Changing a nanobody against a NifU family protein

The target is a NifU family protein from an Actinomycetes bacterium: MSEQATLIEGNLTDLSTALAADGYRLSVADVSAHGLRLDIEALSDACPDCLVPPPVMETIVRAAIPDADRFTTIDITYPEAATTHG

Our starting binder is this nanobody, numbered sequentially rather than by an antibody scheme: QVQLVESGGGLVQAGGSLRLSCAASGRTSSIYFFGWFRQAPGKERDIVAAIIWTFGVTYYADSVKGRFTISRDNAKNTVYLQMNSLKPEDTAVYYCNAIARGYRDGRNYQSWGQGTQVTVSS

Here is the predicted structure of the unmutated complex.
Amino acid sequence: MSEQATLIEGNLTDLSTALAADGYRLSVADVSAHGLRLDIEALSDACPDCLVPPPVMETIVRAAIPDADRFTTIDITYPEAATTHG
Amino acid sequence: QVQLVESGGGLVQAGGSLRLSCAASGRTSSIYFFGWFRQAPGKERDIVAAIIWTFGVTYYADSVKGRFTISRDNAKNTVYLQMNSLKPEDTAVYYCNAIARGYRDGRNYQSWGQGTQVTVSS
Repeated sequence: MSEQATLIEGNLTDLSTALAADGYRLSVADVSAHGLRLDIEALSDACPDCLVPPPVMETIVRAAIPDADRFTTIDITYPEAATTHG
Repeated sequence: QVQLVESGGGLVQAGGSLRLSCAASGRTSSIYFFGWFRQAPGKERDIVAAIIWTFGVTYYADSVKGRFTISRDNAKNTVYLQMNSLKPEDTAVYYCNAIARGYRDGRNYQSWGQGTQVTVSS
């Protein structure tokens, strides 16, 4: 785990806690100089329609990370179940 | 359960303004997200603006930034969309959406209003 990834996980603690309450696990998949990749994994009790749309999620993530403007891309991978709205 | 009622839509000339309202009732204390979406004829429903007050975050689609403002009145459980400098491209049915946390019993708390028509004439 890179030092940068550990710092980002720390910045996202409140979001991770909120997602865990809905049955989702947030993790940092990759950090580069200008890119950030996050994964959202559905746990067994996940609420299928409780996730906000991806551009809203990106806005939350950018607000939580100091100097988030350095990331020209933030890619957030949603679990398959959350993206198949009924 | 949360019920949502939109109001404020109508016909307006390009360059004009409208203010949409969305009144929430029912189990409103668990709501953490309010959003405005719109659907033009032949298109999918797209997000326009949102408030996530547990994180103090607002979101605006690029097409409305600088023209639309979302705001809330917690005492009234009401969210507003102030739409200025309206363009014919803004013509759509606008829907209010709320998401409530707390699905301990497995229930889904996402709610939609019936929609309000906004028509912008050139």

Every structure and every shift in binding here is computed, not measured.

1. We begin by giving the binder isoleucine in place of Phe33 and leucine in place of Tyr59. Predicted binding strength is lower than for the parent, our name for the best design so far. Phe33, in the CDR1 loop, rests on the target's Val52, Pro53 and Val56, while Tyr59, in CDR2, meets its Pro55 and Val56. Smaller side chains may cover this nonpolar patch less well, but the variant cannot be placed reliably.

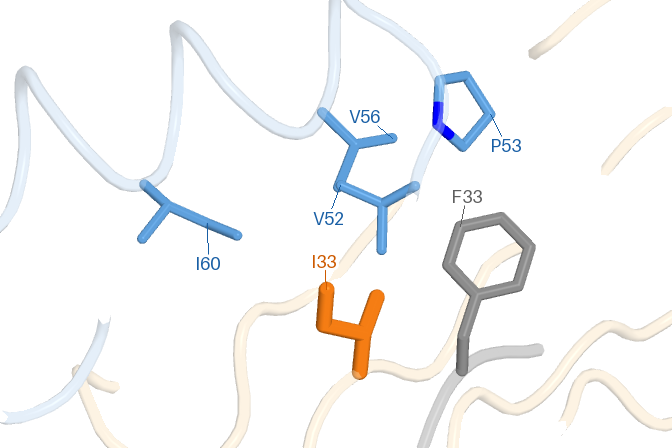
Isoleucine (orange) in place of Phe33 (gray), with the target's Val52, Pro53, Val56 and Ile60 in blue. Each close-up shows one of several predicted models, with close polar atoms joined by dashes; the description keeps to bonds found in a majority of the models.

2. Next come arginine in place of Tyr32, proline in place of Phe33, phenylalanine in place of Tyr59 and valine in place of Gln110. With these present, modelled binding appears diminished. Besides altering the same two rings, this round replaces residues that graze the target's Asp22, Asp49 and Cys50. The new pose is uncertain, and we cannot single out a cause.

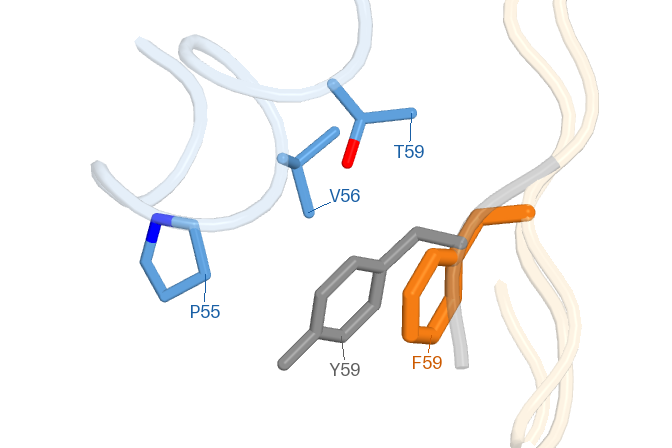
Phenylalanine in place of Tyr59, beside the target's Pro55, Val56 and Thr59.

3. If we put lysine in place of Phe33, threonine in place of Tyr59, asparagine in place of Arg101 and threonine in place of Tyr103, binding is expected to go down sharply. No dependable pose emerges. Losing two interface rings and bringing a charge to a nonpolar patch could be costly, though the two CDR3 changes may also matter.

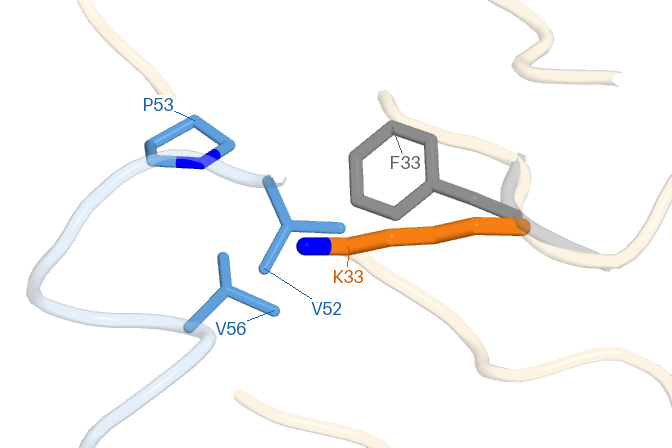
Lysine in place of Phe33, overlaid on the parent's pose by the target's Val52, Pro53 and Val56.

4. For tyrosine in place of Arg101 alone, computed binding strength seems lower than the parent's. The arginine only brushes the target's Ala18, Ala21 and Asp22. Its attraction to that aspartate may be useful, but we cannot say where the neutral tyrosine settles.

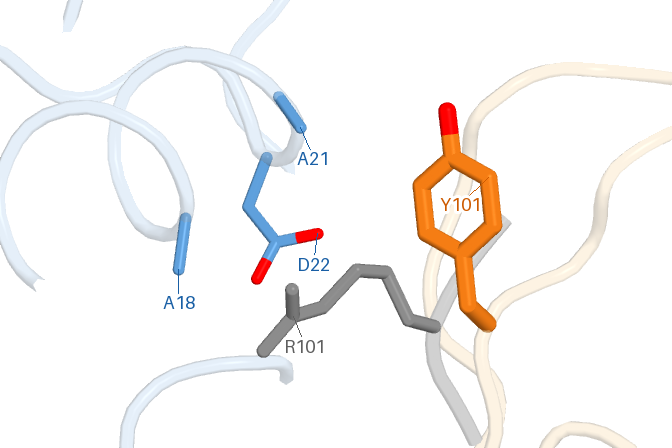
Tyrosine in place of Arg101, overlaid on the parent's pose near the target's Ala18, Ala21 and Asp22.

5. Now take tyrosine in place of Phe33, valine in place of Ala50, methionine in place of Tyr103 and histidine in place of Asn108. In their presence, predicted binding appears diminished. The binder's Phe33 and Ala50 both lie by the target's Val56, while the other two have no lasting contact. Extra bulk might crowd that valine, although without a trustworthy pose this is a guess.

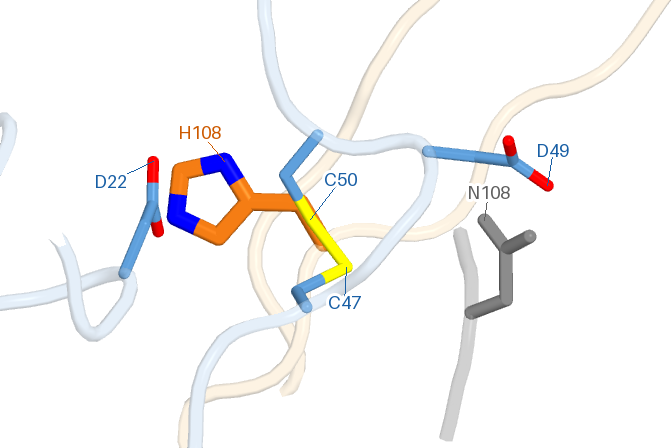
Histidine in place of Asn108, overlaid on the parent's pose with the target's Asp22, Cys47, Asp49 and Cys50.

6. If proline in place of Phe33 is the only change, binding is predicted to fall. The variant's placement is unresolved, but proline cannot reach across the target's Val52, Pro53 and Val56 as a phenyl ring does, and it may also distort CDR1.

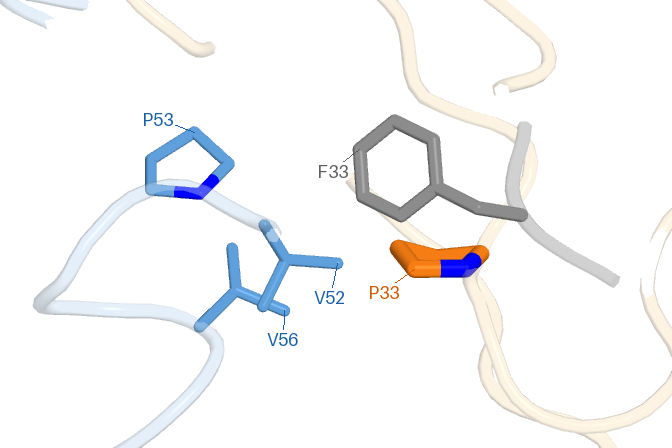
Proline in place of Phe33, with the target's Val52, Pro53 and Val56.

7. This round puts methionine in place of each of Phe55, Val57 and Tyr103, and isoleucine in place of Asn108. Modelled binding seems weaker than the parent's. Phe55 lies against the target's Asp14, Leu15 and Ile60, and Val57 against its Thr59 and Ile60. Flexible methionines may fit these helical surfaces less snugly, though their contacts cannot be established.

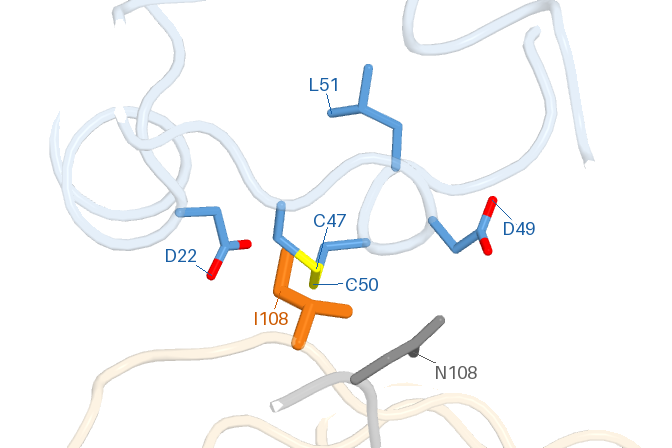
Isoleucine in place of Asn108, overlaid on the parent's pose with the target's Asp22, Cys47, Asp49, Cys50 and Leu51.

8. With tryptophan in place of Ile52, computed binding appears reduced, so the starting design is still our parent. This CDR2 isoleucine nestles against the target's Val56 and Ile60. The indole ring may simply be too large, but we have no reliable pose to confirm that.

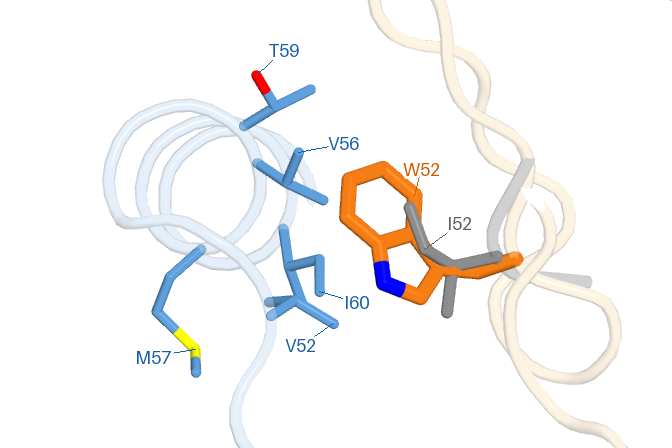
Tryptophan in place of Ile52, overlaid on the parent's pose near the target's Val52, Val56 and Ile60.

9. If we put lysine in place of Ile99, binding is expected to go up greatly, and this becomes the parent. The isoleucine, in CDR3, only skims the target's Cys50 and Val52. Lysine leans on that valine and hydrogen-bonds to the backbone of the target's Asp49, while the binder's Tyr109 gains contact with the target's Cys47 and Cys50. A long nonpolar stem with a donor at its tip seems to suit this loop.

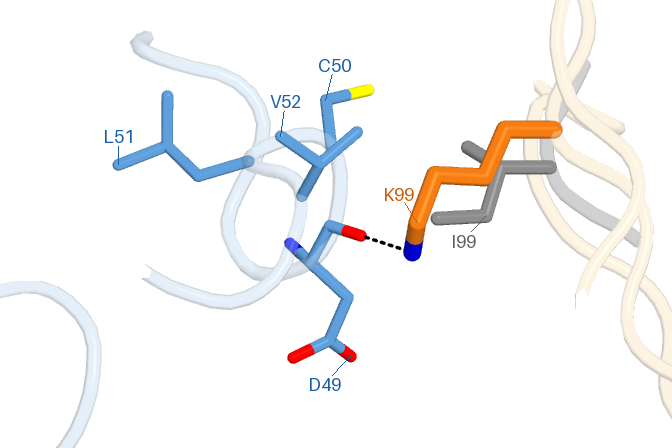
Lysine in place of Ile99, beside the target's Asp49, Cys50, Leu51 and Val52.

10. We now try arginine in place of Lys99, aspartate in place of both Arg101 and Gly102, and lysine in place of Gln110. Predicted binding strength is far below the parent's. Arg99 bonds to the target's backbone at Leu51 instead of Asp49, and Lys110 rests on that aspartate. The pose moves, and the binder's Tyr103 and Tyr109 lose their cysteine contacts. Neither new aspartate finds a steady partner, and the target's acidic residues may repel them.

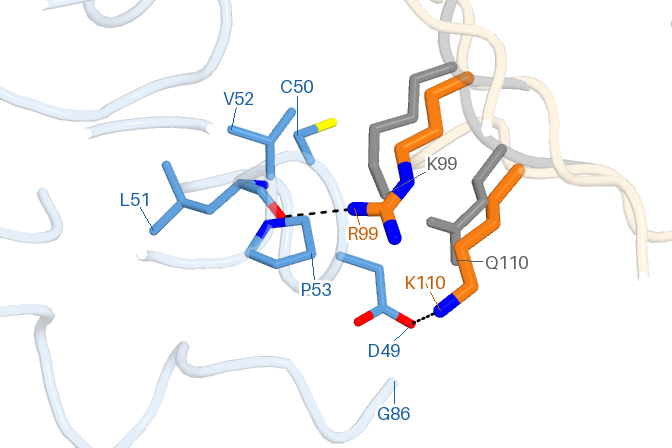
Arginine in place of Lys99 and lysine in place of Gln110, along the target's Asp49 to Pro53.

11. With leucine in place of Tyr32, isoleucine in place of Lys99, glutamate in place of Arg104 and arginine in place of Gln110, modelled binding appears diminished. Arg110 makes a salt bridge with the target's Asp49 and bonds to the nearby backbone, and Asn108 reaches the target's Asp22. But the binder shifts, Tyr103 and Tyr109 again leave the target's cysteines, and positions 32 and 99 lose their hydrogen bonds to its backbone. Those losses apparently outweigh the gains.

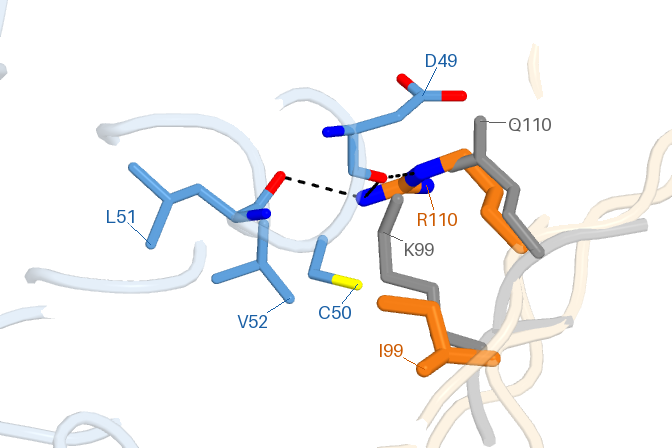
Isoleucine in place of Lys99 and arginine in place of Gln110, along the target's Asp49 to Val52.

12. If leucine goes in place of Ile52, binding is predicted to drop. Both isomers touch the target's Val56 and Ile60, so the local contacts don't explain it. Elsewhere, Gln110 gains contact with the target's Asp49, but Phe55 leaves its Asp14, and Tyr103 and Tyr109 leave its Cys47. Perhaps the branching affects how the binder sits.

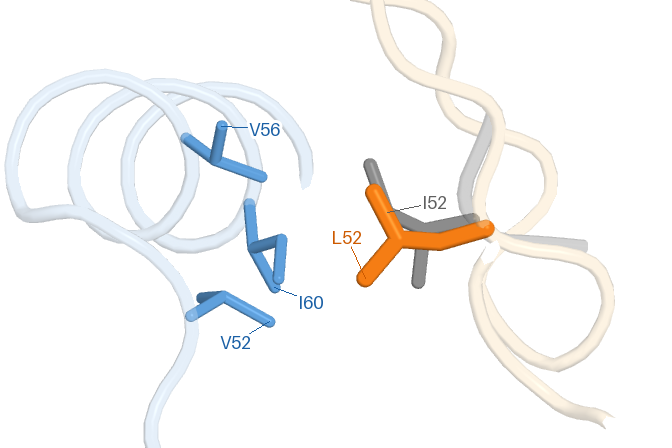
Leucine in place of Ile52, with the target's Val52, Val56 and Ile60.

13. For histidine in place of Tyr32 with arginine in place of Tyr103, computed binding strength seems higher than the parent's, and we keep both. The tyrosines' hydrogen bonds to the target's backbone at Cys50 and Asp45 disappear, and neither replacement holds a firm contact. The benefit may be indirect, since Lys99 now meets the target's Leu51, and Arg104 its Gly23 and Asp45. Added positive charge near an acidic surface might also help.

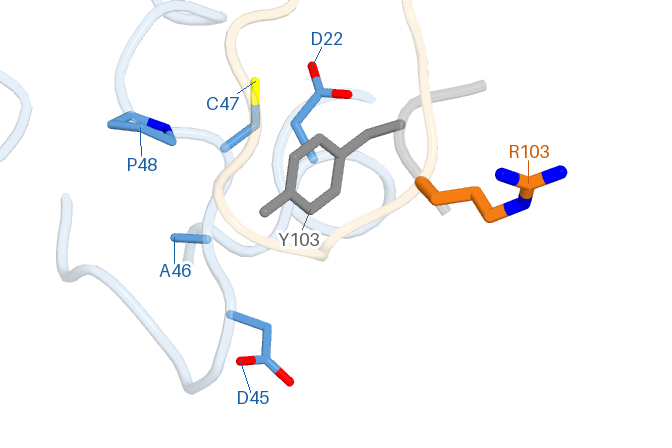
Arginine in place of Tyr103, near the target's Asp22 and Asp45 to Pro48.

14. Next are isoleucine in place of Trp53, glutamate in place of Thr58, arginine in place of Lys99 and lysine in place of Arg104. In their presence, predicted binding appears enhanced, and all four carry forward. The two CDR2 positions make little or no contact before or after. Arg99 moves the hydrogen bond from the target's Asp49 to its Leu51 and lies on its Pro53. Lys104 gives up the target's Ala21 to Gly23, pairs backbone to backbone with its Asp45 and touches its Pro48. Meanwhile, Arg103 engages the target's Ala20 and Asp22, and His32 bonds to its Cys50, though Phe37 and Val57 lose some packing. This polar network may explain the gain, but no change earns the credit alone.

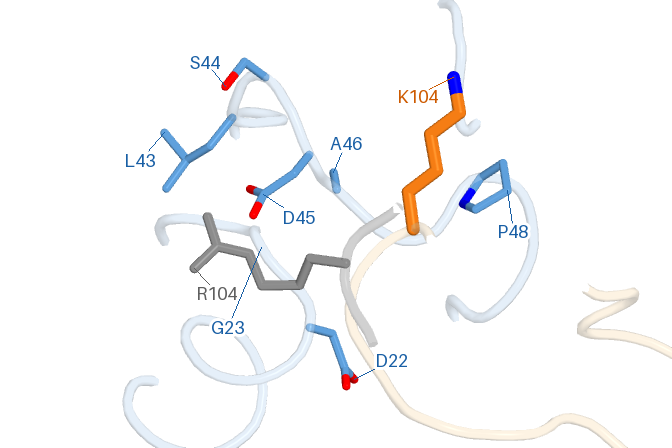
Lysine in place of Arg104, with the target's Asp22, Gly23, Asp45 and Pro48.

15. If we put tryptophan in place of Phe33, binding is expected to fall steeply. The larger ring keeps the target's Val52 and Val56 but loses its Pro53, and the pose changes. His32 loses its hydrogen bond, and Arg99 switches from the target's Leu51 to its Cys50. The site seems sized for phenylalanine.

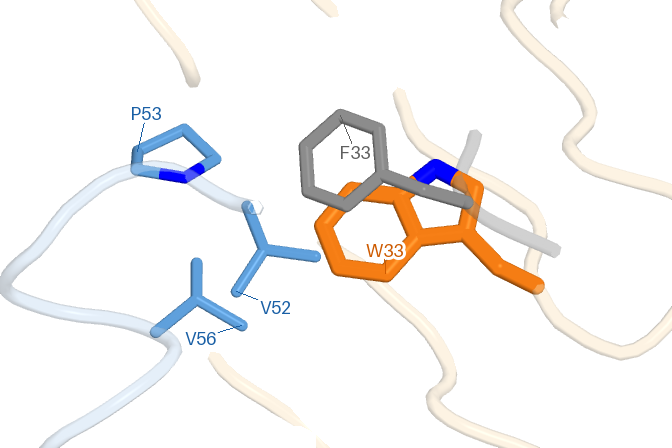
Tryptophan in place of Phe33, by the target's Val52, Pro53 and Val56.

16. For serine in place of Asn108, modelled binding strength seems level with the parent's, and we keep the parent. Neither side chain has a lasting contact with the target. The binder's Gln110 loses a hydrogen bond to the target's Asp49, apparently at little cost.

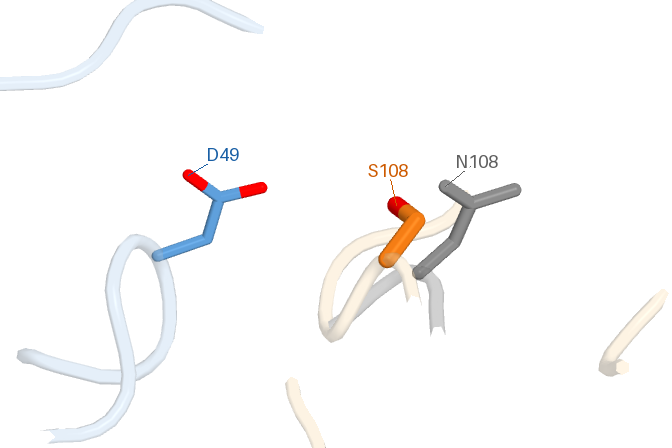
Serine in place of Asn108, with the target's Asp49.

17. With asparagine in place of His32, serine in place of Phe33, tyrosine in place of Arg103 and lysine in place of Gln110, computed binding appears greatly diminished. The first three positions lose steady contact, including Arg103's salt bridge to the target's Asp45. Lys110 still touches the target's Asp49 but makes no hydrogen bond, and the binder moves. Losing nonpolar packing and polar anchors together probably explains the fall.

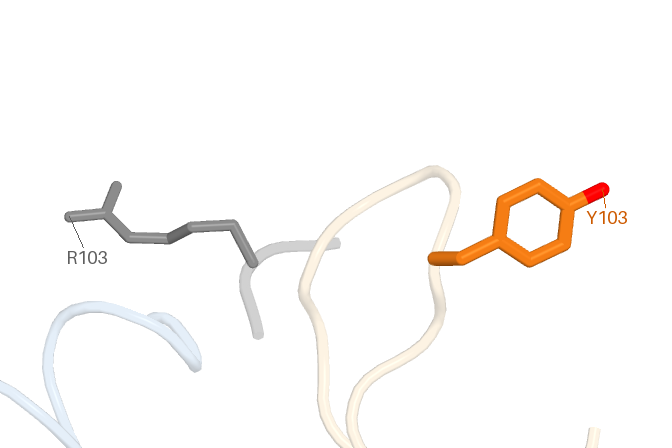
Tyrosine in place of Arg103, with the parent overlaid on the new pose and no target residue close enough to draw.

The best design comes from round 14 and is predicted to bind far better than the start. It carries His32, Ile53, Glu58, Arg99, Arg103 and Lys104: QVQLVESGGGLVQAGGSLRLSCAASGRTSSIHFFGWFRQAPGKERDIVAAIIITFGVEYYADSVKGRFTISRDNAKNTVYLQMNSLKPEDTAVYYCNARARGRKDGRNYQSWGQGTQVTVSS

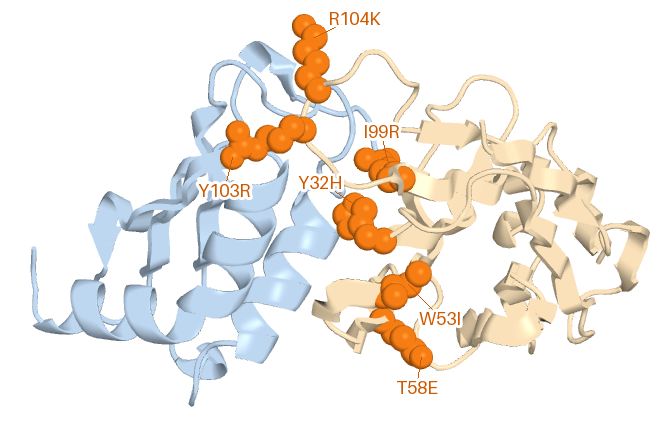
The final complex, with the target pale blue, the binder pale orange and side chains that differ from the start as orange spheres.

So what does this target want? The predictions favor a closely fitted nonpolar core, with the binder's Phe33, Ile47, Ile52, Phe55, Val57 and Tyr59 covering the surface around the target's Pro53, Val56 and Ile60. Single changes support keeping Phe33 and Ile52, while the case for the others rests on contacts or combined changes.

Beside that core, they favor hydrogen-bond donors facing the target's loop from Asp45 to Leu51. The clearest gain comes from a long, positive side chain at binder position 99, joined in the best design by His32, Gln110 and the ring of Tyr109. The binder's Arg101, Arg103 and Lys104 supply positive charge near the target's Asp22 and Asp45.

They disfavor shrinking or enlarging the binder's Phe33, reshaping Ile52 and trading Arg101 for tyrosine. Acidic residues at positions 101, 102 and 104 also look unpromising, though we see them only alongside other changes.